# Nanobody mutations against 7-methyl-GTP pyrophosphatase

The target is 7-methyl-GTP pyrophosphatase from Gammaproteobacteria.

Target sequence: MTTDTPRIILASSSVYRKELLSRIISNFDAISPDVDETPFPDEEPIEHVARLAESKALAVAINQPKAIVIGSDQICVLDGQILGKPGSKDKAIEQLTACSGKSVYFYTSLCIIDSSQQPLEPSEITVVTTKVQFRELYVSEIERYIEREQPLDCAGSFKCEGLGIALFEAIESKDPTALIGLPLISVAKSLRRLGITII

Starting nanobody, numbered sequentially along the chain: QVQLVESGGGLVQAGGTLKLSCAASGSTSNIYAMAWYRQAPGKQRELVASIHTNGDTNYADSVKGRFTISKDNAENTLYLRMNSLKPEDTAVYYCKAIEDDDEEYYFYWGQGTQVTVSS

The predicted pose of the binder on its target:
């Protein structure tokens, strides 16, 4: 009987996801996947984000035997449309103007692959929803927010962990870590199902 | 947990017909959508057709008018009727289910069934 702790690999280079996982797992490797993130034709947002989590986990698992590989992805959706990173100030103003007075949905996916099993297939694929309700925003507020926070590398042009909280009426979530980048409640649940003790 | 088992694949000549089945079992009460995907050798998995609990269907452009998706809710079985089959329809066909548990979504895949269309 072996009691060896399985090797855990985060299939991500994200600083946020590494920090999040470290809250519950003291020892893991992080390996950056290289996957095409282009949506398929007619792909729904929750299907897209789930597929990317799987693609990222598989891209790492195929070369990493006897490991538990964790993949994740996150998208920001307004009115059924995926919002990307703005990349410029003008695009960030456009995005936040569109969010004003509306609810924006973050979908954060989780895929877990146990690469000691063959064929390689997910033991878990889930998507966690976070609803961010924006207050009505003046253009002058949007411009000042962007100047202060510089959220040009953030999907939807805001950061909930920073000044972005001042833009909201409410955040509705079953798992507040999902919005940051990795749904830790779901990770912990999946690891327990695999026989891995967190506490 | 939901388990999906595909059947009905096989070898057929171009212009022929096949009907695929996907039996869903386990805790199926919260399935809000099911779909057929396919993957040809060396290609990415692509959506073929989907059906939602409200009856809405969607089809890839390449199969519109030739393929029909349907679901028997009493048997929890998803079907794909494939008419006017072409060699480019050759692929492994996968069944997928999406469970919606209060906006927490769970995704399930079957093992796939091979469809081969000879010219």
């Amino acid at each position: 009987m072996t009691t060896d702790t399985p090797r855990i690999i985060l299939a991500s280079s994200s600083v946020y996801r590494k920090e999040l996982l470290s809250r519950i797992i003291s020892n893991f490797d992080a390996i950056s996947p290289d996957v095409d993130e282009t949506p398929f034709p007619d792909e729904e947002p929750i299907e897209h984000v789930a597929r990317l989590a799987e693609s990222k986990a598989l891209a790492v698992a195929i070369n990493q035997p006897k490991a538990i590989v964790i993949g994740s992805d996150q998208i920001c959706v307004l009115d059924g449309q995926i919002l990307g990173k703005p990349g410029s100030k003008d695009k960030a103003i456009e995005q936040l103007t569109a969010c004003s007075g509306k609810s924006v949905y973050f979908y954060t996916s989780l895929c877990i692959i146990d690469s000691s099993q063959q064929p390689l297939e997910p033991s878990e694929i889930t998507v966690v929803t976070t609803k961010v309700q924006f207050r009505e925003l003046y253009v002058s507020e949007i411009e000042r927010y962007i100047e202060r926070e510089q959220p040009l590398d953030c999907a939807g042009s805001f950061k909930c962990e920073g000044l972005g909280i001042a833009l909201f009426e409410a955040i509705e979530s079953k798992d507040p870590t999902a919005l940051i980048g990795l749904p830790l409640i779901s990770v912990a649940k999946s690891l327990r199902r695999l026989g891995i003790t967190i506490i | 947990q939901v388990q999906l088992v595909e059947s009905g694949g096989g070898l057929v000549q171009a212009g022929g017909t096949l009907k695929l089945s996907c039996a869903a079992s386990g805790s199926t009460s919260n399935i809000y959508a099911m779909a057929w995907y396919r993957q040809a050798p060396g290609k990415q998995r692509e959506l073929v057709a989907s059906i939602h609990t409200n009856g809405d269907t969607n089809y890839a452009d390449s199969v519109k008018g030739r393929f029909t998706i349907s679901k028997d809710n009493a048997e929890n079985t998803l079907y794909l009727r494939m008419n006017s089959l072409k060699p480019e329809d050759t692929a492994v066909y996968y069944c997928k289910a999406i469970e919606d548990d209060d906006e927490e979504y769970y995704f399930y895949w079957g093992q796939g069934t091979q469809v081969t269309v000879s010219s």

All structures and binding outcomes here are computer predictions, not measurements.

## CDR3 and the target's glutamates

Problem 1. What does Lys96Glu, in the binder's CDR3, do to the starting design?

Solution. Predicted binding is essentially unchanged, and the starting design remains the incumbent, the best so far. Lys96 forms a salt bridge with Glu47 on a target helix, whereas glutamate puts like charges close together. The contacts do not explain why this reversal is tolerated.

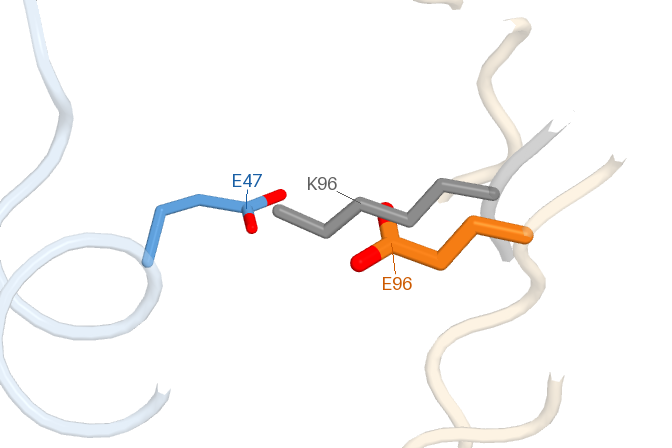
Lys96Glu beside target Glu47, with the old side chain gray, the new one orange and target residues blue. Only one of the repeated predictions is pictured each time, with dashes for its possible hydrogen bonds; some don't hold up in repeat predictions, and the text doesn't count them.

Problem 2. How does another CDR3 charge reversal, Glu103Arg, fare?

Solution. Predicted binding is stronger, and Arg103 joins the incumbent. Glu103 makes a hydrogen bond involving the backbone with Thr129, on a target strand. Arginine pairs backbone to backbone with Thr129 and adds a salt bridge to target Glu172. Offering that acid a positive partner probably accounts for some of the gain.

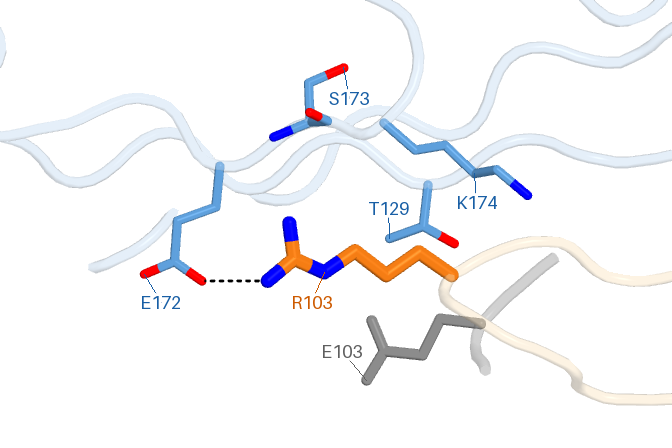
Glu103Arg with target Thr129, Glu172, Ser173 and Lys174.

Problem 3. What follows from Ile98Leu in CDR3?

Solution. The mutation weakens predicted binding and is dropped. Ile98 rests against target Glu47, which leucine only grazes. Binder Glu104 also loses target Val128 and Ser186, and binder Phe107 loses Ile125, although new contacts form with target Glu124, Thr129 and Arg193. Since the two side chains are isomers, the position of the branch seems to matter.

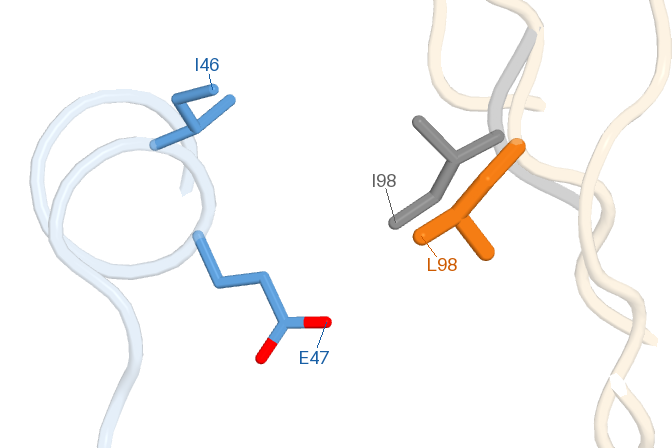
Ile98Leu near target Ile46 and Glu47.

## Around the helix bearing Ile46 and Glu47

Problem 4. Does Tyr32Met, in CDR1, alter the prediction?

Solution. Predicted binding stays about level, so the incumbent stands. Tyr32 only brushes target Ile46, and methionine makes no lasting contact. Binder Arg103 gains a hydrogen bond to Thr129, while binder Glu104 loses Val128 and Ser186. The aromatic ring appears dispensable.

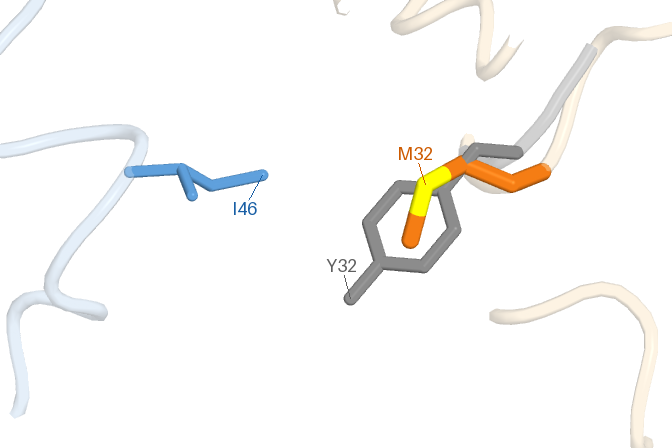
Tyr32Met near target Ile46.

Problem 5. What is the effect of His52Tyr in CDR2?

Solution. There is little change in predicted binding, and His52 stays. Histidine has no consistent target partner, while the longer tyrosine hydrogen-bonds to target Glu47. Such a bond may do little more than replace one with water.

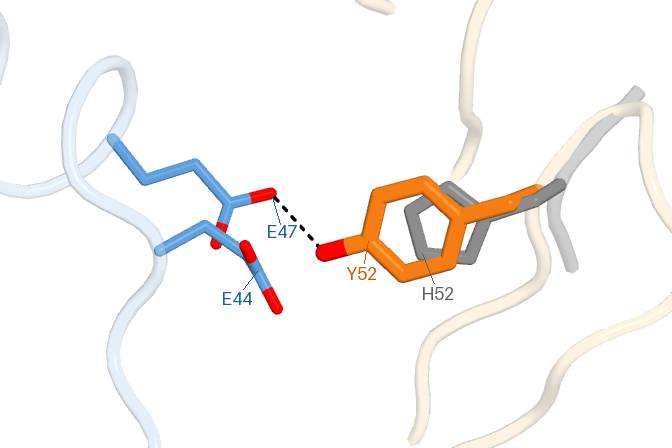
His52Tyr with target Glu44 and Glu47.

Problem 6. How does the design respond to Phe107Asp in CDR3?

Solution. Predicted binding is far weaker, and the mutation is discarded. Binder Phe107 lies against Ile46, Glu47 and Ala50 of the target helix and Ile125 and Val127 of the strand, and its backbone pairs with Ile125. The aspartate variant cannot be placed reliably on the target, so its contacts are unknown. A negative charge probably suits neither this largely nonpolar patch nor the neighboring Glu47.

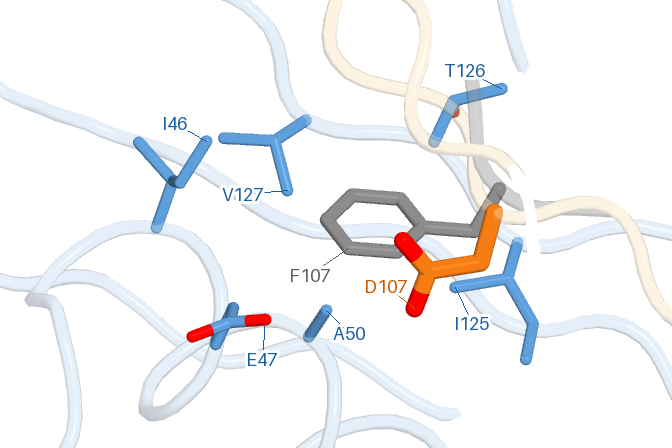
Phe107Asp, laid onto the earlier design's pose, with target Ile46, Glu47, Ala50 and Ile125 to Val127.

Problem 7. What happens with Tyr32Asn in CDR1?

Solution. Weaker binding is predicted, so Tyr32 remains. Asparagine gives up the faint contact with target Ile46. Binder Arg103 gains a hydrogen bond to Thr129, and binder Glu104 loses its bond to Ser186. Methionine causes similar changes at no cost, so the contacts do not explain the difference. Perhaps the position prefers a larger, less polar side chain.

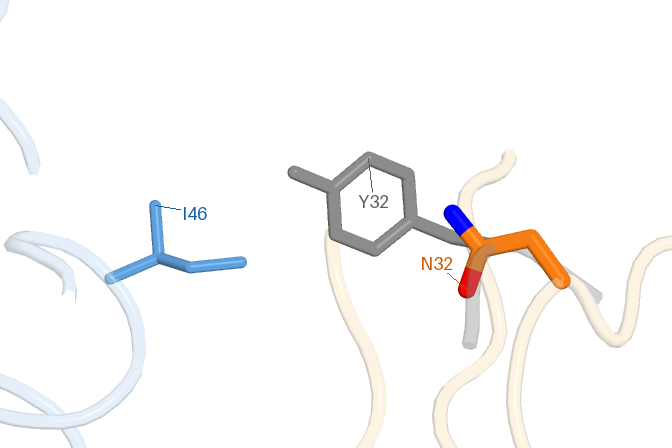
Tyr32Asn near target Ile46.

## CDR3 along the target strand

Problem 8. How does Arg103Tyr compare with the incumbent?

Solution. The two are about equal in predicted binding, and arginine is retained. Tyrosine keeps the backbone pairing with target Thr129, leans on that residue, and replaces the salt bridge to Glu172 with a hydrogen bond. Binder Glu104 loses Val128 and Ser186. A positive charge thus seems optional here, and a long side chain that donates a hydrogen bond to Glu172 may suffice.

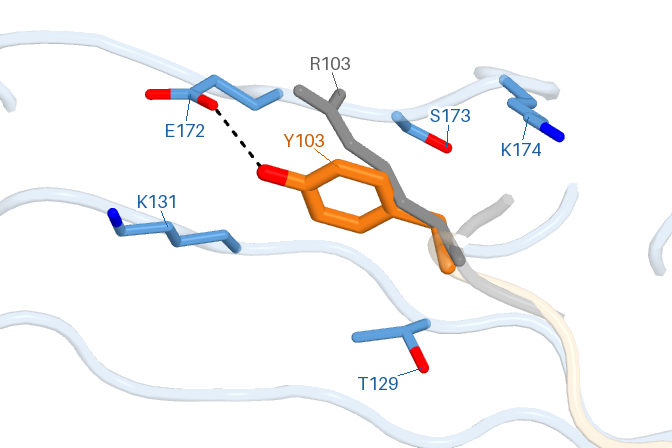
Arg103Tyr with target Thr129, Lys131, Glu172 and Lys174.

Problem 9. What comes of Tyr105Leu in CDR3?

Solution. Predicted binding becomes much weaker, and the incumbent is unchanged. Binder Tyr105 contacts target Ile46, Tyr107 and Val127 and pairs with the Val127 backbone. Leucine preserves all but the Tyr107 contact. However, binder Ile98 and Phe107 both lose Glu47, and binder Asp102 loses its salt bridge to target Lys174. The ring may help seat the whole loop.

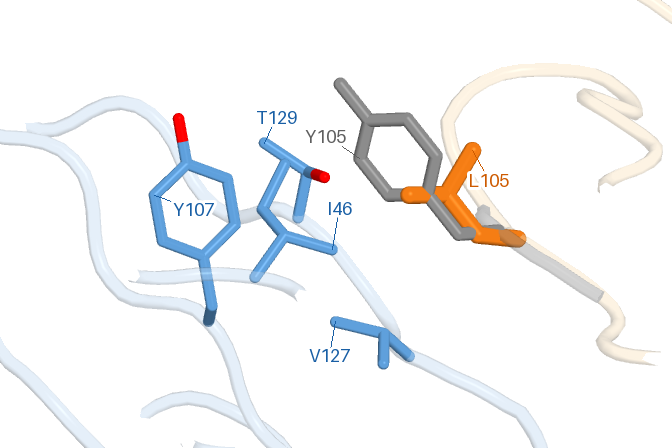
Tyr105Leu with target Ile46, Tyr107, Val127 and Thr129.

Problem 10. What does Glu104Ile do at the neighboring position?

Solution. It strengthens predicted binding and is carried forward with Arg103. Glu104 touches target Val128, forms a salt bridge with Lys174 and hydrogen-bonds to Ser186. Isoleucine trades the polar bonds for packing against Val128 and Lys174, and binder Arg103 gains a hydrogen bond to Thr129. A likely reason is that isoleucine favors an extended backbone and can cover valine and lysine's hydrocarbon stem without the cost of stripping water from a charge.

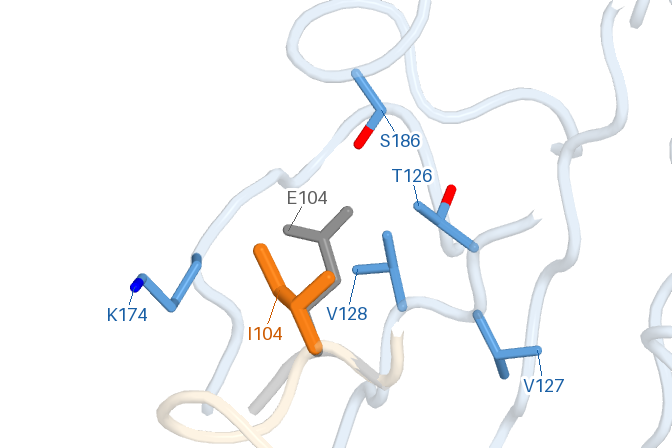
Glu104Ile with target Thr126 to Val128, Lys174 and Ser186.

## The helix face and the adjoining strand

Problem 11. With Ile104 in place, what does His52Tyr do?

Solution. Once more, predicted binding hardly moves, and the mutation is not kept. Tyrosine hydrogen-bonds to target Glu47, where histidine has no regular contact, and binder Tyr32 settles against Ile46. Binder Lys96 meanwhile loses its salt bridge to Glu47, so gains and losses may cancel.

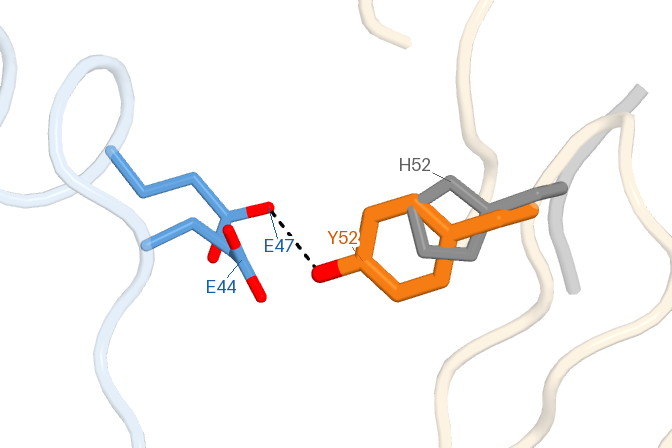
His52Tyr in the Ile104 design, with target Glu44 and Glu47.

Problem 12. How does Tyr105Val fare?

Solution. Predicted binding is weaker, so Tyr105 stays. Valine keeps target Ile46 and the backbone pairing with Val127 but loses tyrosine's packing against Val127. Binder Ile98 loses Glu47 and binder Phe107 loses Ile125, while binder Tyr106 and Tyr108 pick up target Glu124. Valine seems too short to span helix and strand.

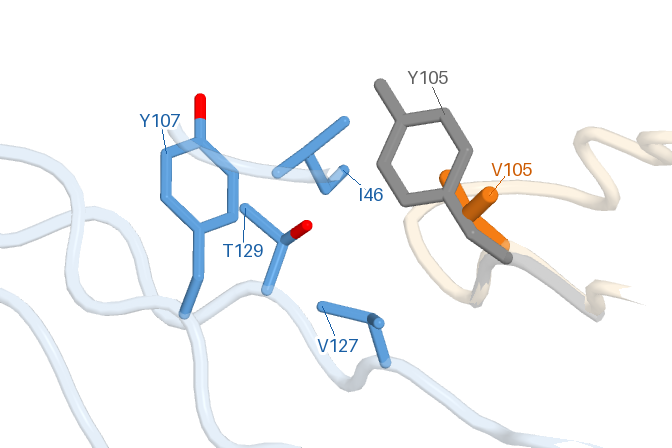
Tyr105Val with target Ile46, Tyr107, Val127 and Thr129.

Problem 13. What is the result of Tyr105Leu alongside Ile104?

Solution. Far weaker binding is predicted, and the incumbent holds. Like tyrosine, leucine touches target Ile46 and Val127 and pairs with the strand. Yet binder Ile98 and Phe107 again lose Glu47, while framework Gln44 gains target Phe40. A mutation can keep its own partners and still disturb those of its neighbors.

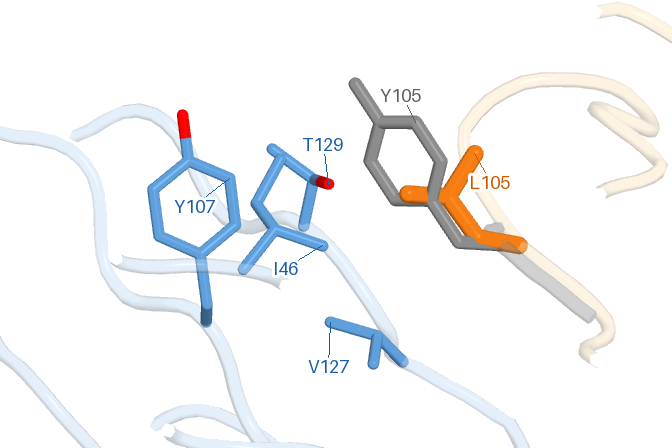
Tyr105Leu in the Ile104 design, with target Ile46, Tyr107, Val127 and Thr129.

Problem 14. What happens when CDR3 takes Ile104Pro?

Solution. Predicted binding weakens sharply, and isoleucine is retained. Its packing against target Val128 and Lys174 gives way to glancing contacts with Thr126, Val127 and Val128. Binder Arg103 exchanges a hydrogen bond to Thr129 for packing, while binder Asp102 gains a hydrogen bond to Lys174 and Tyr106 gains Glu124. Proline's constrained backbone probably fits poorly between residues that pair with the target strand.

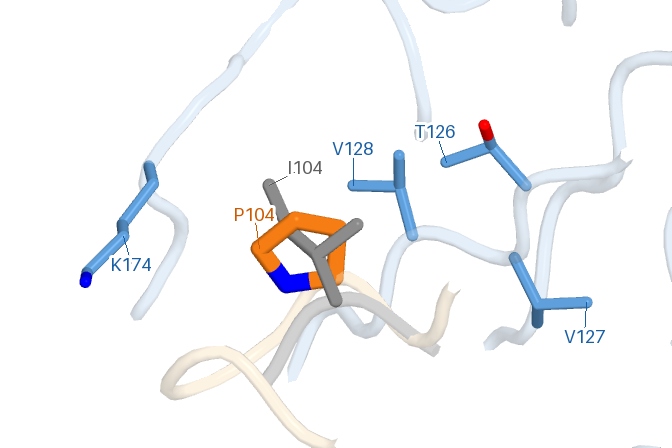
Ile104Pro with target Thr126 to Val128 and Lys174.

## CDR1 and CDR3 beside the helix

Problem 15. What does Ala33Lys, in CDR1, do?

Solution. Stronger binding is predicted, and Lys33 enters the incumbent. Alanine has no persistent target contact, whereas lysine reaches Glu47 and forms a salt bridge. A positive charge plausibly suits this acidic spot, though the neutral result of Lys96Glu shows that bridges to Glu47 are not all equally valuable.

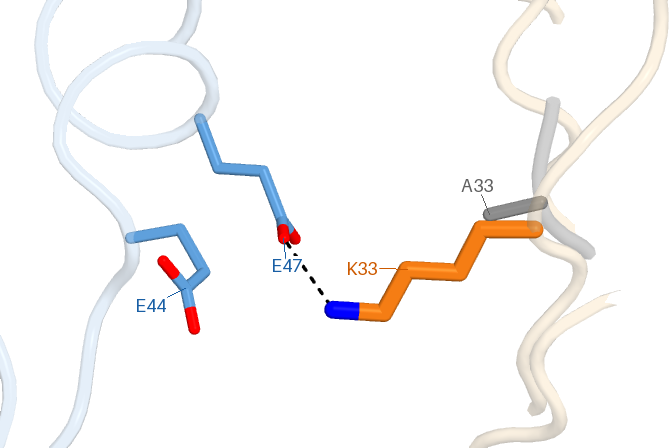
Ala33Lys with target Glu44 and Glu47.

Problem 16. How does the binder respond to Phe107Leu?

Solution. Predicted binding is much the same, and phenylalanine stays. Leucine keeps target Glu47, Ala50 and the backbone pairing with Ile125, but loses packing against Ile46, Ile125 and Val127. Binder Tyr108 gains target Glu124, and binder Trp109 pairs with the backbone of target Ser123, which may compensate. Taken with the aspartate result, this suggests that nonpolar character matters more here than a ring.

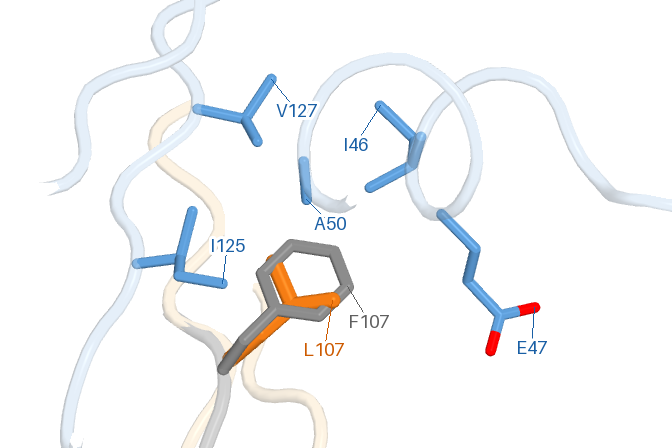
Phe107Leu with target Ile46, Glu47, Ala50, Ile125 and Val127.

Problem 17. With Lys33 present, what is the effect of Tyr105Leu?

Solution. The result is weaker predicted binding, by a smaller margin than before, and the mutation is dropped. Leucine matches tyrosine's contacts with target Ile46 and Val127, including the backbone pairing, and nothing else shifts. The contacts leave this loss unexplained, although a flat ring may fill the space better.

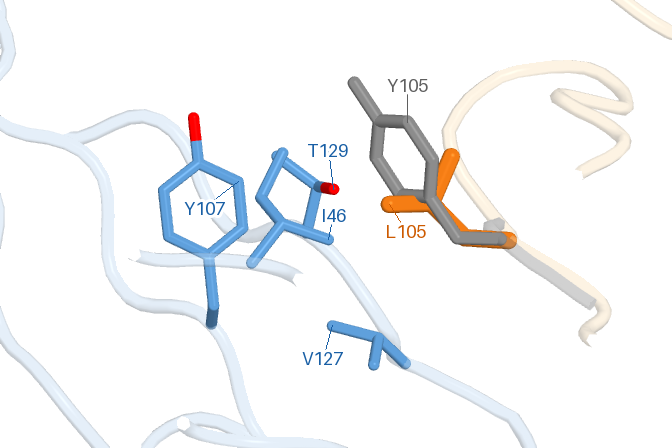
Tyr105Leu in the Lys33 design, with target Ile46, Tyr107, Val127 and Thr129.

Problem 18. How does Tyr105Val fare in the same background?

Solution. Predicted binding weakens, leaving the incumbent in place. Valine retains target Ile46 and the backbone pairing but again loses the packing against Val127. Backbone hydrogen bonds apparently cannot make up for the missing bulk.

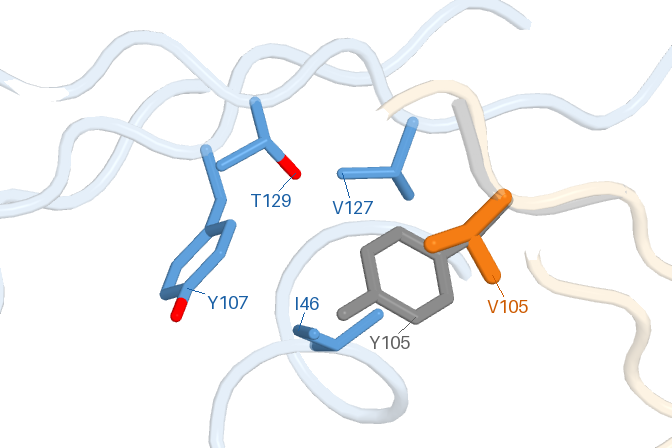
Tyr105Val in the Lys33 design, with target Ile46, Tyr107, Val127 and Thr129.

## What this target wants

The best design is the incumbent from round 15, carrying Ala33Lys/Glu103Arg/Glu104Ile. Its predicted binding is far stronger than that of the starting nanobody, and its interface is modelled with confidence.

Final sequence: QVQLVESGGGLVQAGGTLKLSCAASGSTSNIYKMAWYRQAPGKQRELVASIHTNGDTNYADSVKGRFTISKDNAENTLYLRMNSLKPEDTAVYYCKAIEDDDRIYYFYWGQGTQVTVSS

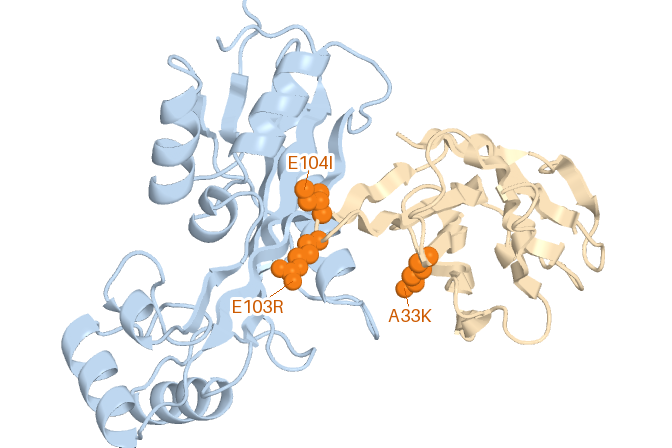
The final complex, with the target pale blue, the binder pale orange and side chains that differ from the start as orange spheres.

The predictions favor a CDR3 that lies along the target strand, with binder positions 103, 105 and 107 pairing backbone to backbone with Thr129, Val127 and Ile125. Binder Tyr105 and Phe107 also cover the nonpolar surface between that strand and the helix bearing Ile46 and Ala50. Tyrosine is preferred at 105 in every background tried, while 107 accepts either phenylalanine or leucine.

Toward target Glu172, the predictions favor a long hydrogen-bond donor at 103, arginine or tyrosine. Beside target Lys174, they favor nonpolar isoleucine at 104, with binder Asp102 supplying the salt bridge. Around target Glu47, they favor lysine at 33 and isoleucine at 98. The charge at 96 and a tyrosine hydrogen bond from 52 make little difference.

The predictions argue most strongly against aspartate at binder position 107, proline at 104 and leucine at 105. They also disfavor valine at 105, leucine at 98 and asparagine at 32.